# Antibody Fv variants against a bacterial cytotoxin

Target, a bacterial cytotoxin: MLEFAFTRSFQKSLKRLHSHEKVAIQREVDSFMLAMDVRQVPTGFGLKKLGSDLWEFRADLPIRVLFQWDKRTITFLFVGNHNEVQRFLKHYQ

Starting Fv, numbered sequentially along each chain: VH: QVQLVQSGAEVKKPGASVKVSCKASGYTFTDGGINWVRQAPGQGLEWMGWIRPYTGSTDYAQKVQGRVTMTADTSTSTAYMDLRSLRSDDTAVYYCARRIYDLLGARVDVWGQGTTVTVSS VL: DIVMTQTPLSLSVTPGQPASISCKSSQSLEKGDVVAQLYWYLQKPGQPPQLLIYEVSNRFSGVPDRFSGSGSGTDFTLKISRVEAEDVGIYYCMQLRRNRLTFGQGTKVEIK

Predicted starting complex, target first:
């Protein structure tokens, strides 16, 4: 079974979302974790590799979820819109 | 409102098996996991393993690996723990406990009432 | 493989006075910016454990604000600002790194 972990950056970025966005993100992250755990990569998530172990998926068109995938561990890093994600990526590395 | 109700107490002889049930209500059973934790008389809590009901995937503690099978029936929202080749040191209260994830993070938040299993000759 | 060590193992408290329980892990529960998966439970006599604190410092729903958690790395603390009669029982810290649960030995809290 995969291990799922959450960063402080992810929790902070999640808290900034509007309440309806939080509900949608919870549903999408839950669905994503289930899909990854059964190795059924869902085509509707817009999964994209950004680096050696860095990935994103789109929970809803304006909101993206960044995560790190290293072997059996998925670590959620950040959630936000395009500009926020790009800003995070510049400072992450 | 979220509830885990376990099967009743069991008395077994060494070498027998026991199967404890854990019926969930008040939430979507497939959205999380079920842990099994036991507590011998006067002792602390010992994790035995967990199951993810959605997939049936399991992970067992090394101490009970090979003797335990955890299953889930999603049609009845019930998890089961089957412990085989019982020994006297398996005498304990057996708990099921829900593992859930949400915006508040991962947690093990709701526990069943416990099932006493006594192994004696 | 992560061992959780609690101190003290027993604590006798005058009602209304503070209590503090220490939990030390054999390995860091933090890895970079990852939130430590460290939890506190109260087990009252004859009852199953009940969750008090999740992920170091977050109070679970319905838990009074006299309970607080703190810590980082390998060292974590549960504090009760004013112990009440209903707080008696055995307190456990727990970690769930790699989806595997490990509990401390427990700390018995009683009123003197």

All structures and binding effects described here are computed predictions, not experimental measurements.

## Heavy-chain Y54W + Y101A

With heavy-chain Y54W + Y101A, the Fv is predicted to bind less avidly than the starting design, which remains the current lead. In the lead, heavy-chain Y54 rests against target L34, and Y101 in CDR-H3 against target F6 and M33. The variant cannot be placed reliably on the target. Alanine probably leaves a hydrophobic patch uncovered, although the bulkier tryptophan may also contribute.

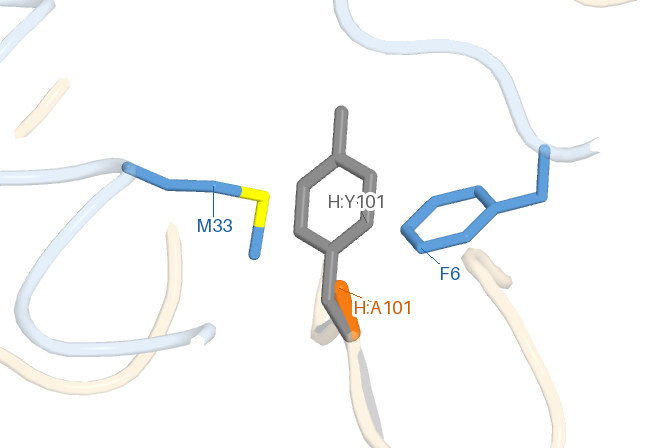
Heavy-chain Y101A overlaid on the earlier pose, with the old side chain gray, the new one orange, and target F6 and M33 blue. Dashes in these pictures mark polar contacts in a single prediction; the text goes by what most predictions agree on, which may be fewer bonds.

## Heavy-chain D102P + light-chain N99G

When heavy-chain D102P + light-chain N99G is introduced, the modelled complex is about as tight as before, and the pair is not kept. Proline only grazes target Q26, where aspartate packed, and glycine gives up a hydrogen bond to the target L2 backbone. Heavy-chain S57 also leaves target M1, while heavy-chain L104 gains contact with target Q11, perhaps offsetting these losses.

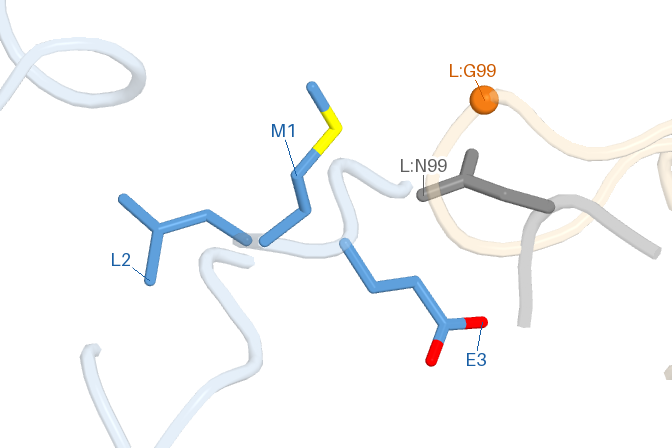
Light-chain N99G beside target M1, L2 and E3.

## Heavy-chain L103T + light-chain D33N

Heavy-chain L103T + light-chain D33N leaves predicted binding much as it is. Threonine keeps leucine's contacts with target L14 and Q26, exchanges target K22 for V29, and adds a backbone hydrogen bond to target D30. In CDR-L1, asparagine loses aspartate's hydrogen bonds with target R8 and S9 and merely brushes target T7 and R8. Gains and losses may cancel, and the current lead stands.

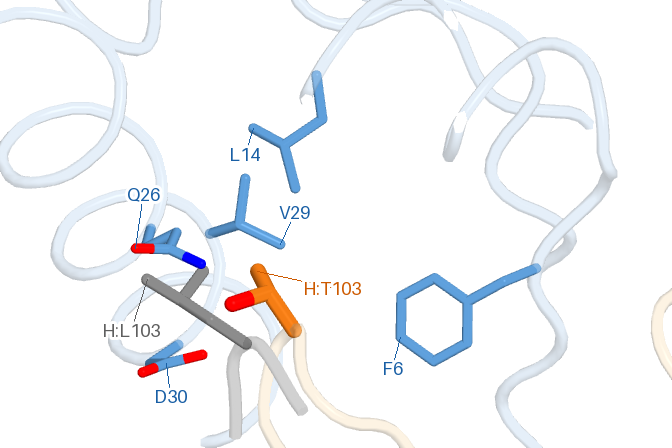
Heavy-chain L103T with target L14, Q26, V29 and D30, the old binder overlaid on the new pose.

## Heavy-chain Y101K

Relative to the current lead, heavy-chain Y101K is predicted to strongly disfavor complex formation and is dropped. The ring that lay against target F6 and M33 is gone, and no dependable binding geometry emerges. This single substitution isolates the position's importance: a flexible, charged lysine is probably a poor match for these nonpolar neighbors.

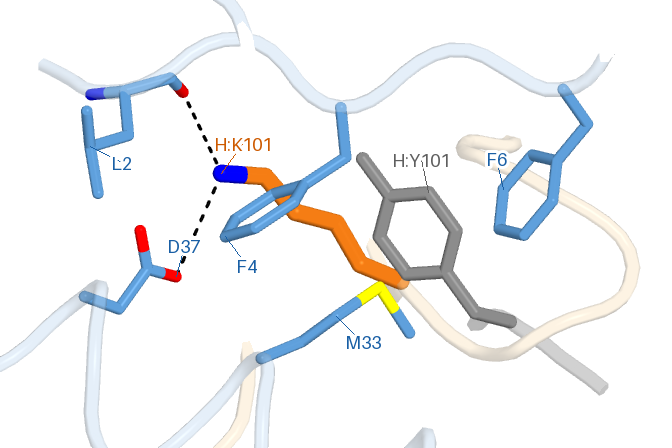
Heavy-chain Y101K among target F4, F6, M33 and D37.

## Light-chain R97K + R98Y

Light-chain R97K + R98Y has essentially no computed effect on binding and is not retained. In CDR-L3, position 97 remains at the fringe of target E3, and position 98 keeps its backbone hydrogen bond to that residue. A main-chain bond does not require arginine, which may explain why tyrosine is tolerated.

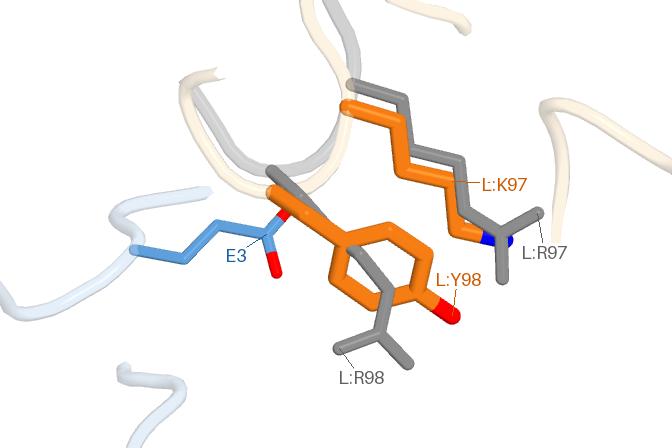
Light-chain R97K and R98Y next to target E3.

## Light-chain R98D

The predicted effect of light-chain R98D is unfavorable for binding, so arginine stays. The current lead has a backbone hydrogen bond from this position to target E3, whereas the variant's placement is uncertain. Since neutral tyrosine is accepted here, repulsion between aspartate and the target glutamate is a likelier cause than loss of the positive charge.

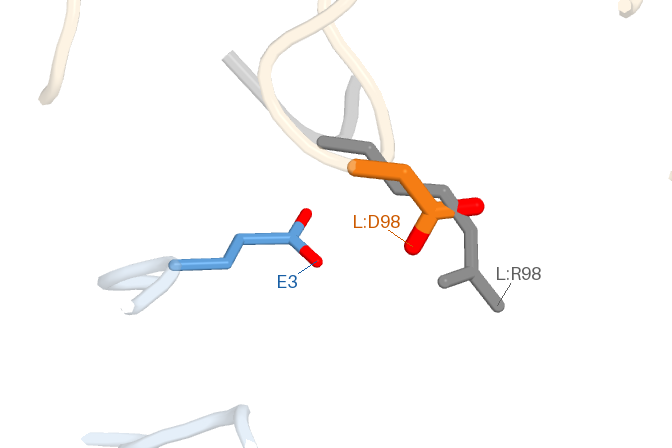
Light-chain R98D next to target E3.

## Heavy-chain Y101F

With heavy-chain Y101F, the Fv is expected to bind about as before. Phenylalanine preserves the packing against target F6 and M33 and also reaches target F4. This suggests that the aromatic ring matters and the hydroxyl is dispensable. The current lead keeps tyrosine.

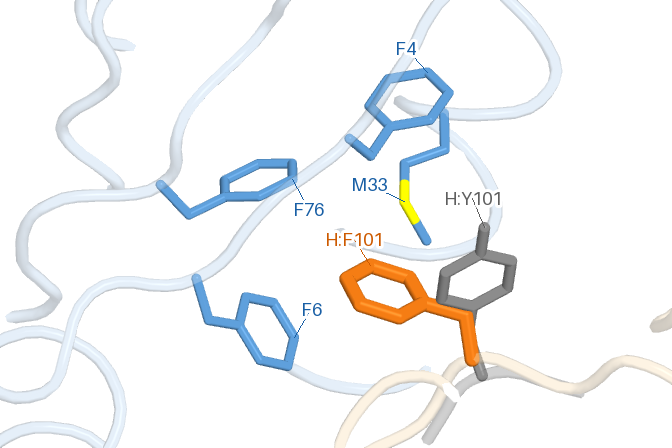
Heavy-chain Y101F among target F4, F6, M33 and F76.

## Heavy-chain Y101H + light-chain V34Q

When heavy-chain Y101H + light-chain V34Q is introduced, the predicted complex is much weaker, and neither substitution is kept. In the current lead, the tyrosine covers target F6 and M33, while the valine lightly contacts target A5 through R8 and T75. The variant has no trustworthy docked arrangement. Both substitutions add polarity near target F6, and either could be responsible.

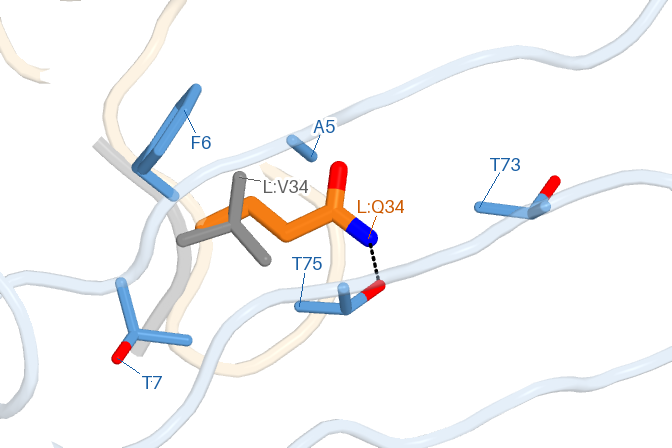
Light-chain V34Q near target A5, F6, T7 and T75.

## Heavy-chain L103N + light-chain D33Q

Heavy-chain L103N + light-chain D33Q weakens predicted binding and is set aside. The original leucine lies against target L14, K22 and Q26, and the aspartate hydrogen-bonds with target R8 and S9; the new contacts cannot be assigned. Given the tolerated threonine and asparagine pair, asparagine at heavy-chain 103 may offer too little nonpolar surface, or glutamine may be too long for light-chain 33.

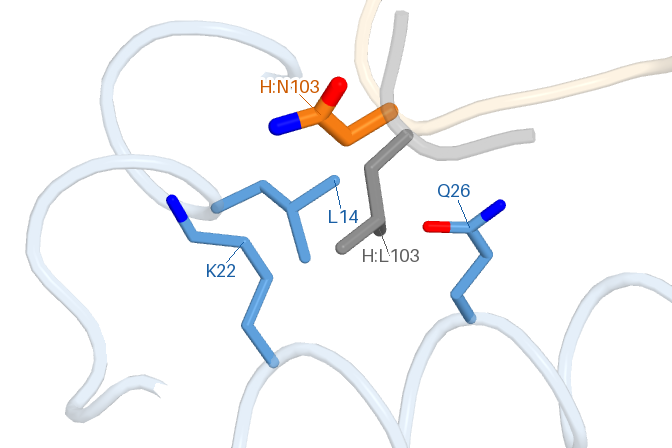
Heavy-chain L103N with target L14, K22 and Q26.

## Heavy-chain R52Y + T55L

Compared with the current lead, heavy-chain R52Y + T55L is predicted to disfavor complex formation and is not adopted. In CDR-H2, R52 forms a salt bridge with target D37, and T55 sits against target V38. The variant settles into no clear orientation. Tyrosine cannot replace the charge pairing, and leucine may crowd its site, but the two effects are not separated.

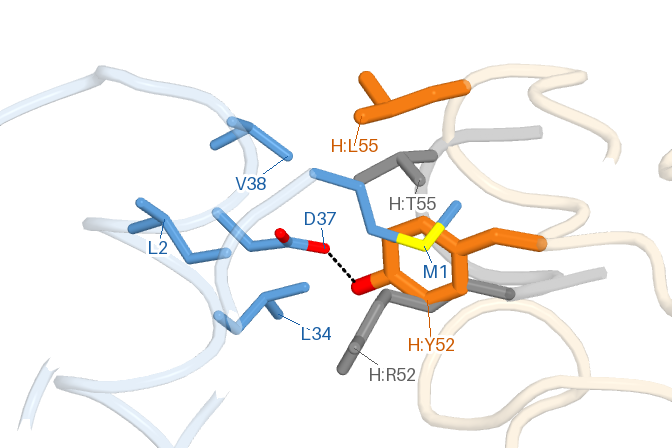
Heavy-chain R52Y and T55L near target M1, L34, D37 and V38.

## Heavy-chain L104G

Heavy-chain L104G is strongly favorable for predicted binding, and this variant becomes the current lead. Leucine at this CDR-H3 position makes no consistent target contact, whereas glycine forms a backbone hydrogen bond to target Q11. Removing a bulky side chain and widening the accessible backbone angles probably lets the loop approach this target helix more closely.

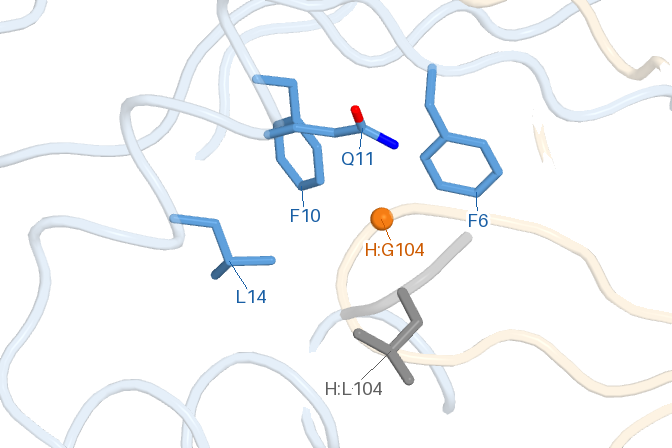
Heavy-chain L104G with target F6, F10, Q11 and L14, the old binder overlaid on the new pose.

## Heavy-chain T58A + D102Q

The computed effect of heavy-chain T58A + D102Q is unfavorable for binding, and the L104G lead stands. Heavy-chain T58 and D102 only skim target M1 and Q26, respectively, and neither replacement holds a lasting contact. Such marginal contacts do not readily explain the decline.

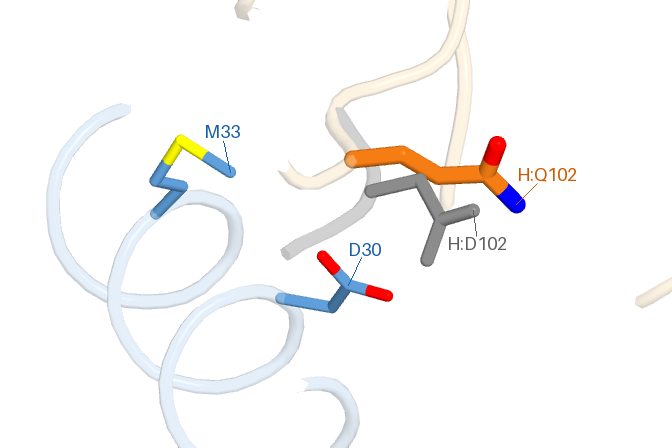
Heavy-chain D102Q with target D30 and M33, the old binder overlaid on the new pose.

## Heavy-chain R52Y + light-chain V34Q

With heavy-chain R52Y + light-chain V34Q, the Fv is predicted to bind far less avidly, and the pair is discarded. Tyrosine removes the charge that pairs with target D37, while glutamine puts a longer, polar group where valine grazed target A5, F6, T7 and T75. No reliable complex is obtained. Both substitutions appear in earlier unfavorable pairs, so neither can be singled out.

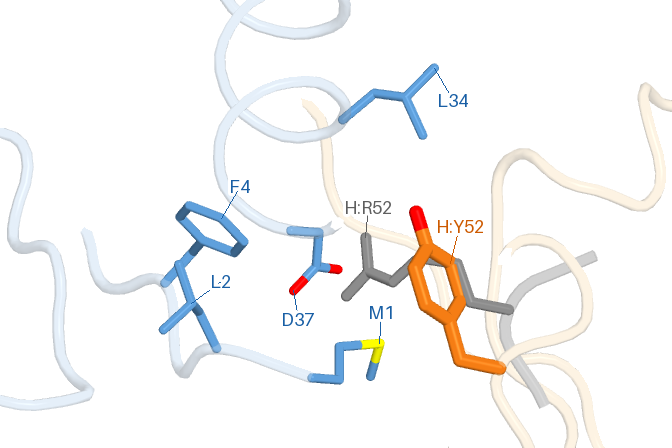
Heavy-chain R52Y near target M1, F4, L34 and D37.

## Heavy-chain R52L + light-chain V34L

When heavy-chain R52L + light-chain V34L is introduced, the modelled complex is much weaker, leaving the current lead unchanged. Heavy-chain L52 still touches target D37 but cannot form the salt bridge, and light-chain L34 remains peripheral. Light-chain V35 gains packing against target F6, while packing is lost between heavy-chain Y54 and target L34 and between light-chain R98 and target E3. Contact without charge complementarity seems insufficient at target D37, although the light-chain substitution may share the cost.

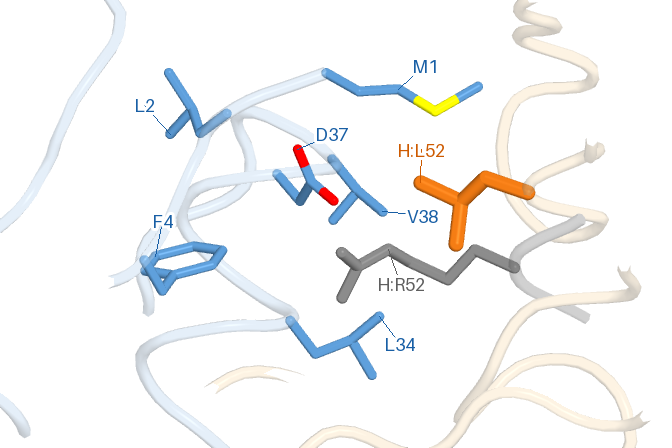
Heavy-chain R52L near target M1, L34, D37 and V38.

## Heavy-chain A106I + light-chain A36I

Heavy-chain A106I + light-chain A36I strengthens predicted binding, and both join L104G in the current lead. Heavy-chain A106 scarcely reaches target F6, whereas isoleucine packs against it. Light-chain position 36 goes from no stable contact to a glancing one with target R8, and light-chain R98 loses its packing against target E3. Fuller hydrophobic coverage of target F6 is a plausible explanation, though neither isoleucine is tested alone.

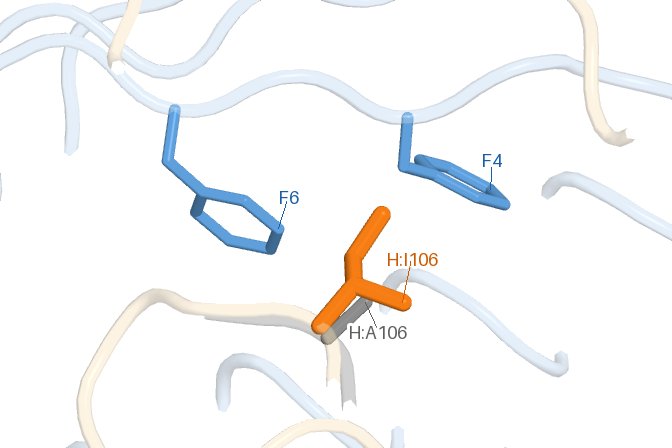
Heavy-chain A106I beside target F4 and F6.

## Heavy-chain T55S + D102P

Relative to the current lead, heavy-chain T55S + D102P is predicted to favor complex formation, and both are carried forward. Serine trades threonine's packing against target V38 for a hydrogen bond to target D37. Proline lightly touches target Q26, replacing an aspartate that has no persistent contact in this lead. Heavy-chain Y101 also gains a backbone hydrogen bond to target Q26, and light-chain N99 now rests against target E3. Proline may help shape CDR-H3, but it appears earlier in a neutral pair, and its share of the gain is unresolved.

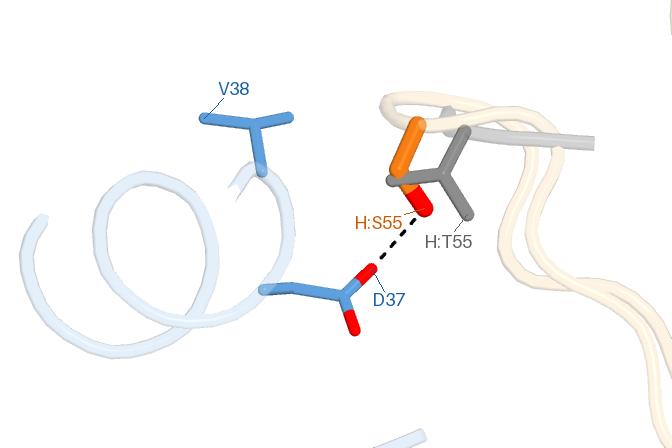
Heavy-chain T55S beside target D37 and V38.

## Heavy-chain T55S + D102P + L104G + A106I + light-chain A36I

The best design overall carries these five substitutions and is predicted to bind far better than the starting Fv.

Final sequence: VH: QVQLVQSGAEVKKPGASVKVSCKASGYTFTDGGINWVRQAPGQGLEWMGWIRPYSGSTDYAQKVQGRVTMTADTSTSTAYMDLRSLRSDDTAVYYCARRIYPLGGIRVDVWGQGTTVTVSS VL: DIVMTQTPLSLSVTPGQPASISCKSSQSLEKGDVVIQLYWYLQKPGQPPQLLIYEVSNRFSGVPDRFSGSGSGTDFTLKISRVEAEDVGIYYCMQLRRNRLTFGQGTKVEIK

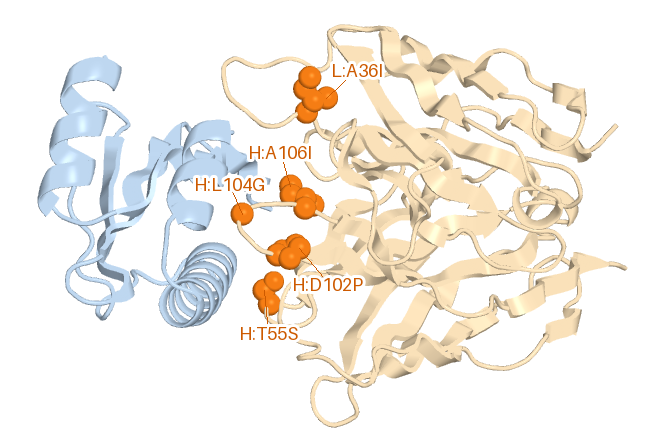
The whole final complex, with the target pale blue, the binder pale orange, and side chains that differ from the start as orange spheres.

The predictions favor hydrophobic coverage of target F6 and M33, with tyrosine or phenylalanine at heavy-chain 101, supported by isoleucine at heavy-chain 106 together with light-chain I36. They strongly favor glycine over leucine at heavy-chain 104, where the backbone bonds to target Q11. Target D37 appears best served by arginine at heavy-chain 52 and a small hydrogen-bond donor at heavy-chain 55, the latter tested alongside heavy-chain P102.

Around these positions, heavy-chain W50 and Y54 lay aromatic rings against target M1, L34 and V38. Light-chain D33, V35, R98 and N99 hold the target's N-terminal segment largely through hydrogen bonds involving backbone atoms, and several of these positions tolerate some change.

The predictions argue most directly against lysine at heavy-chain 101 and aspartate at light-chain 98. On the evidence of paired substitutions only, they also discourage alanine or histidine at heavy-chain 101, removing the charge at heavy-chain 52, and enlarging light-chain V34.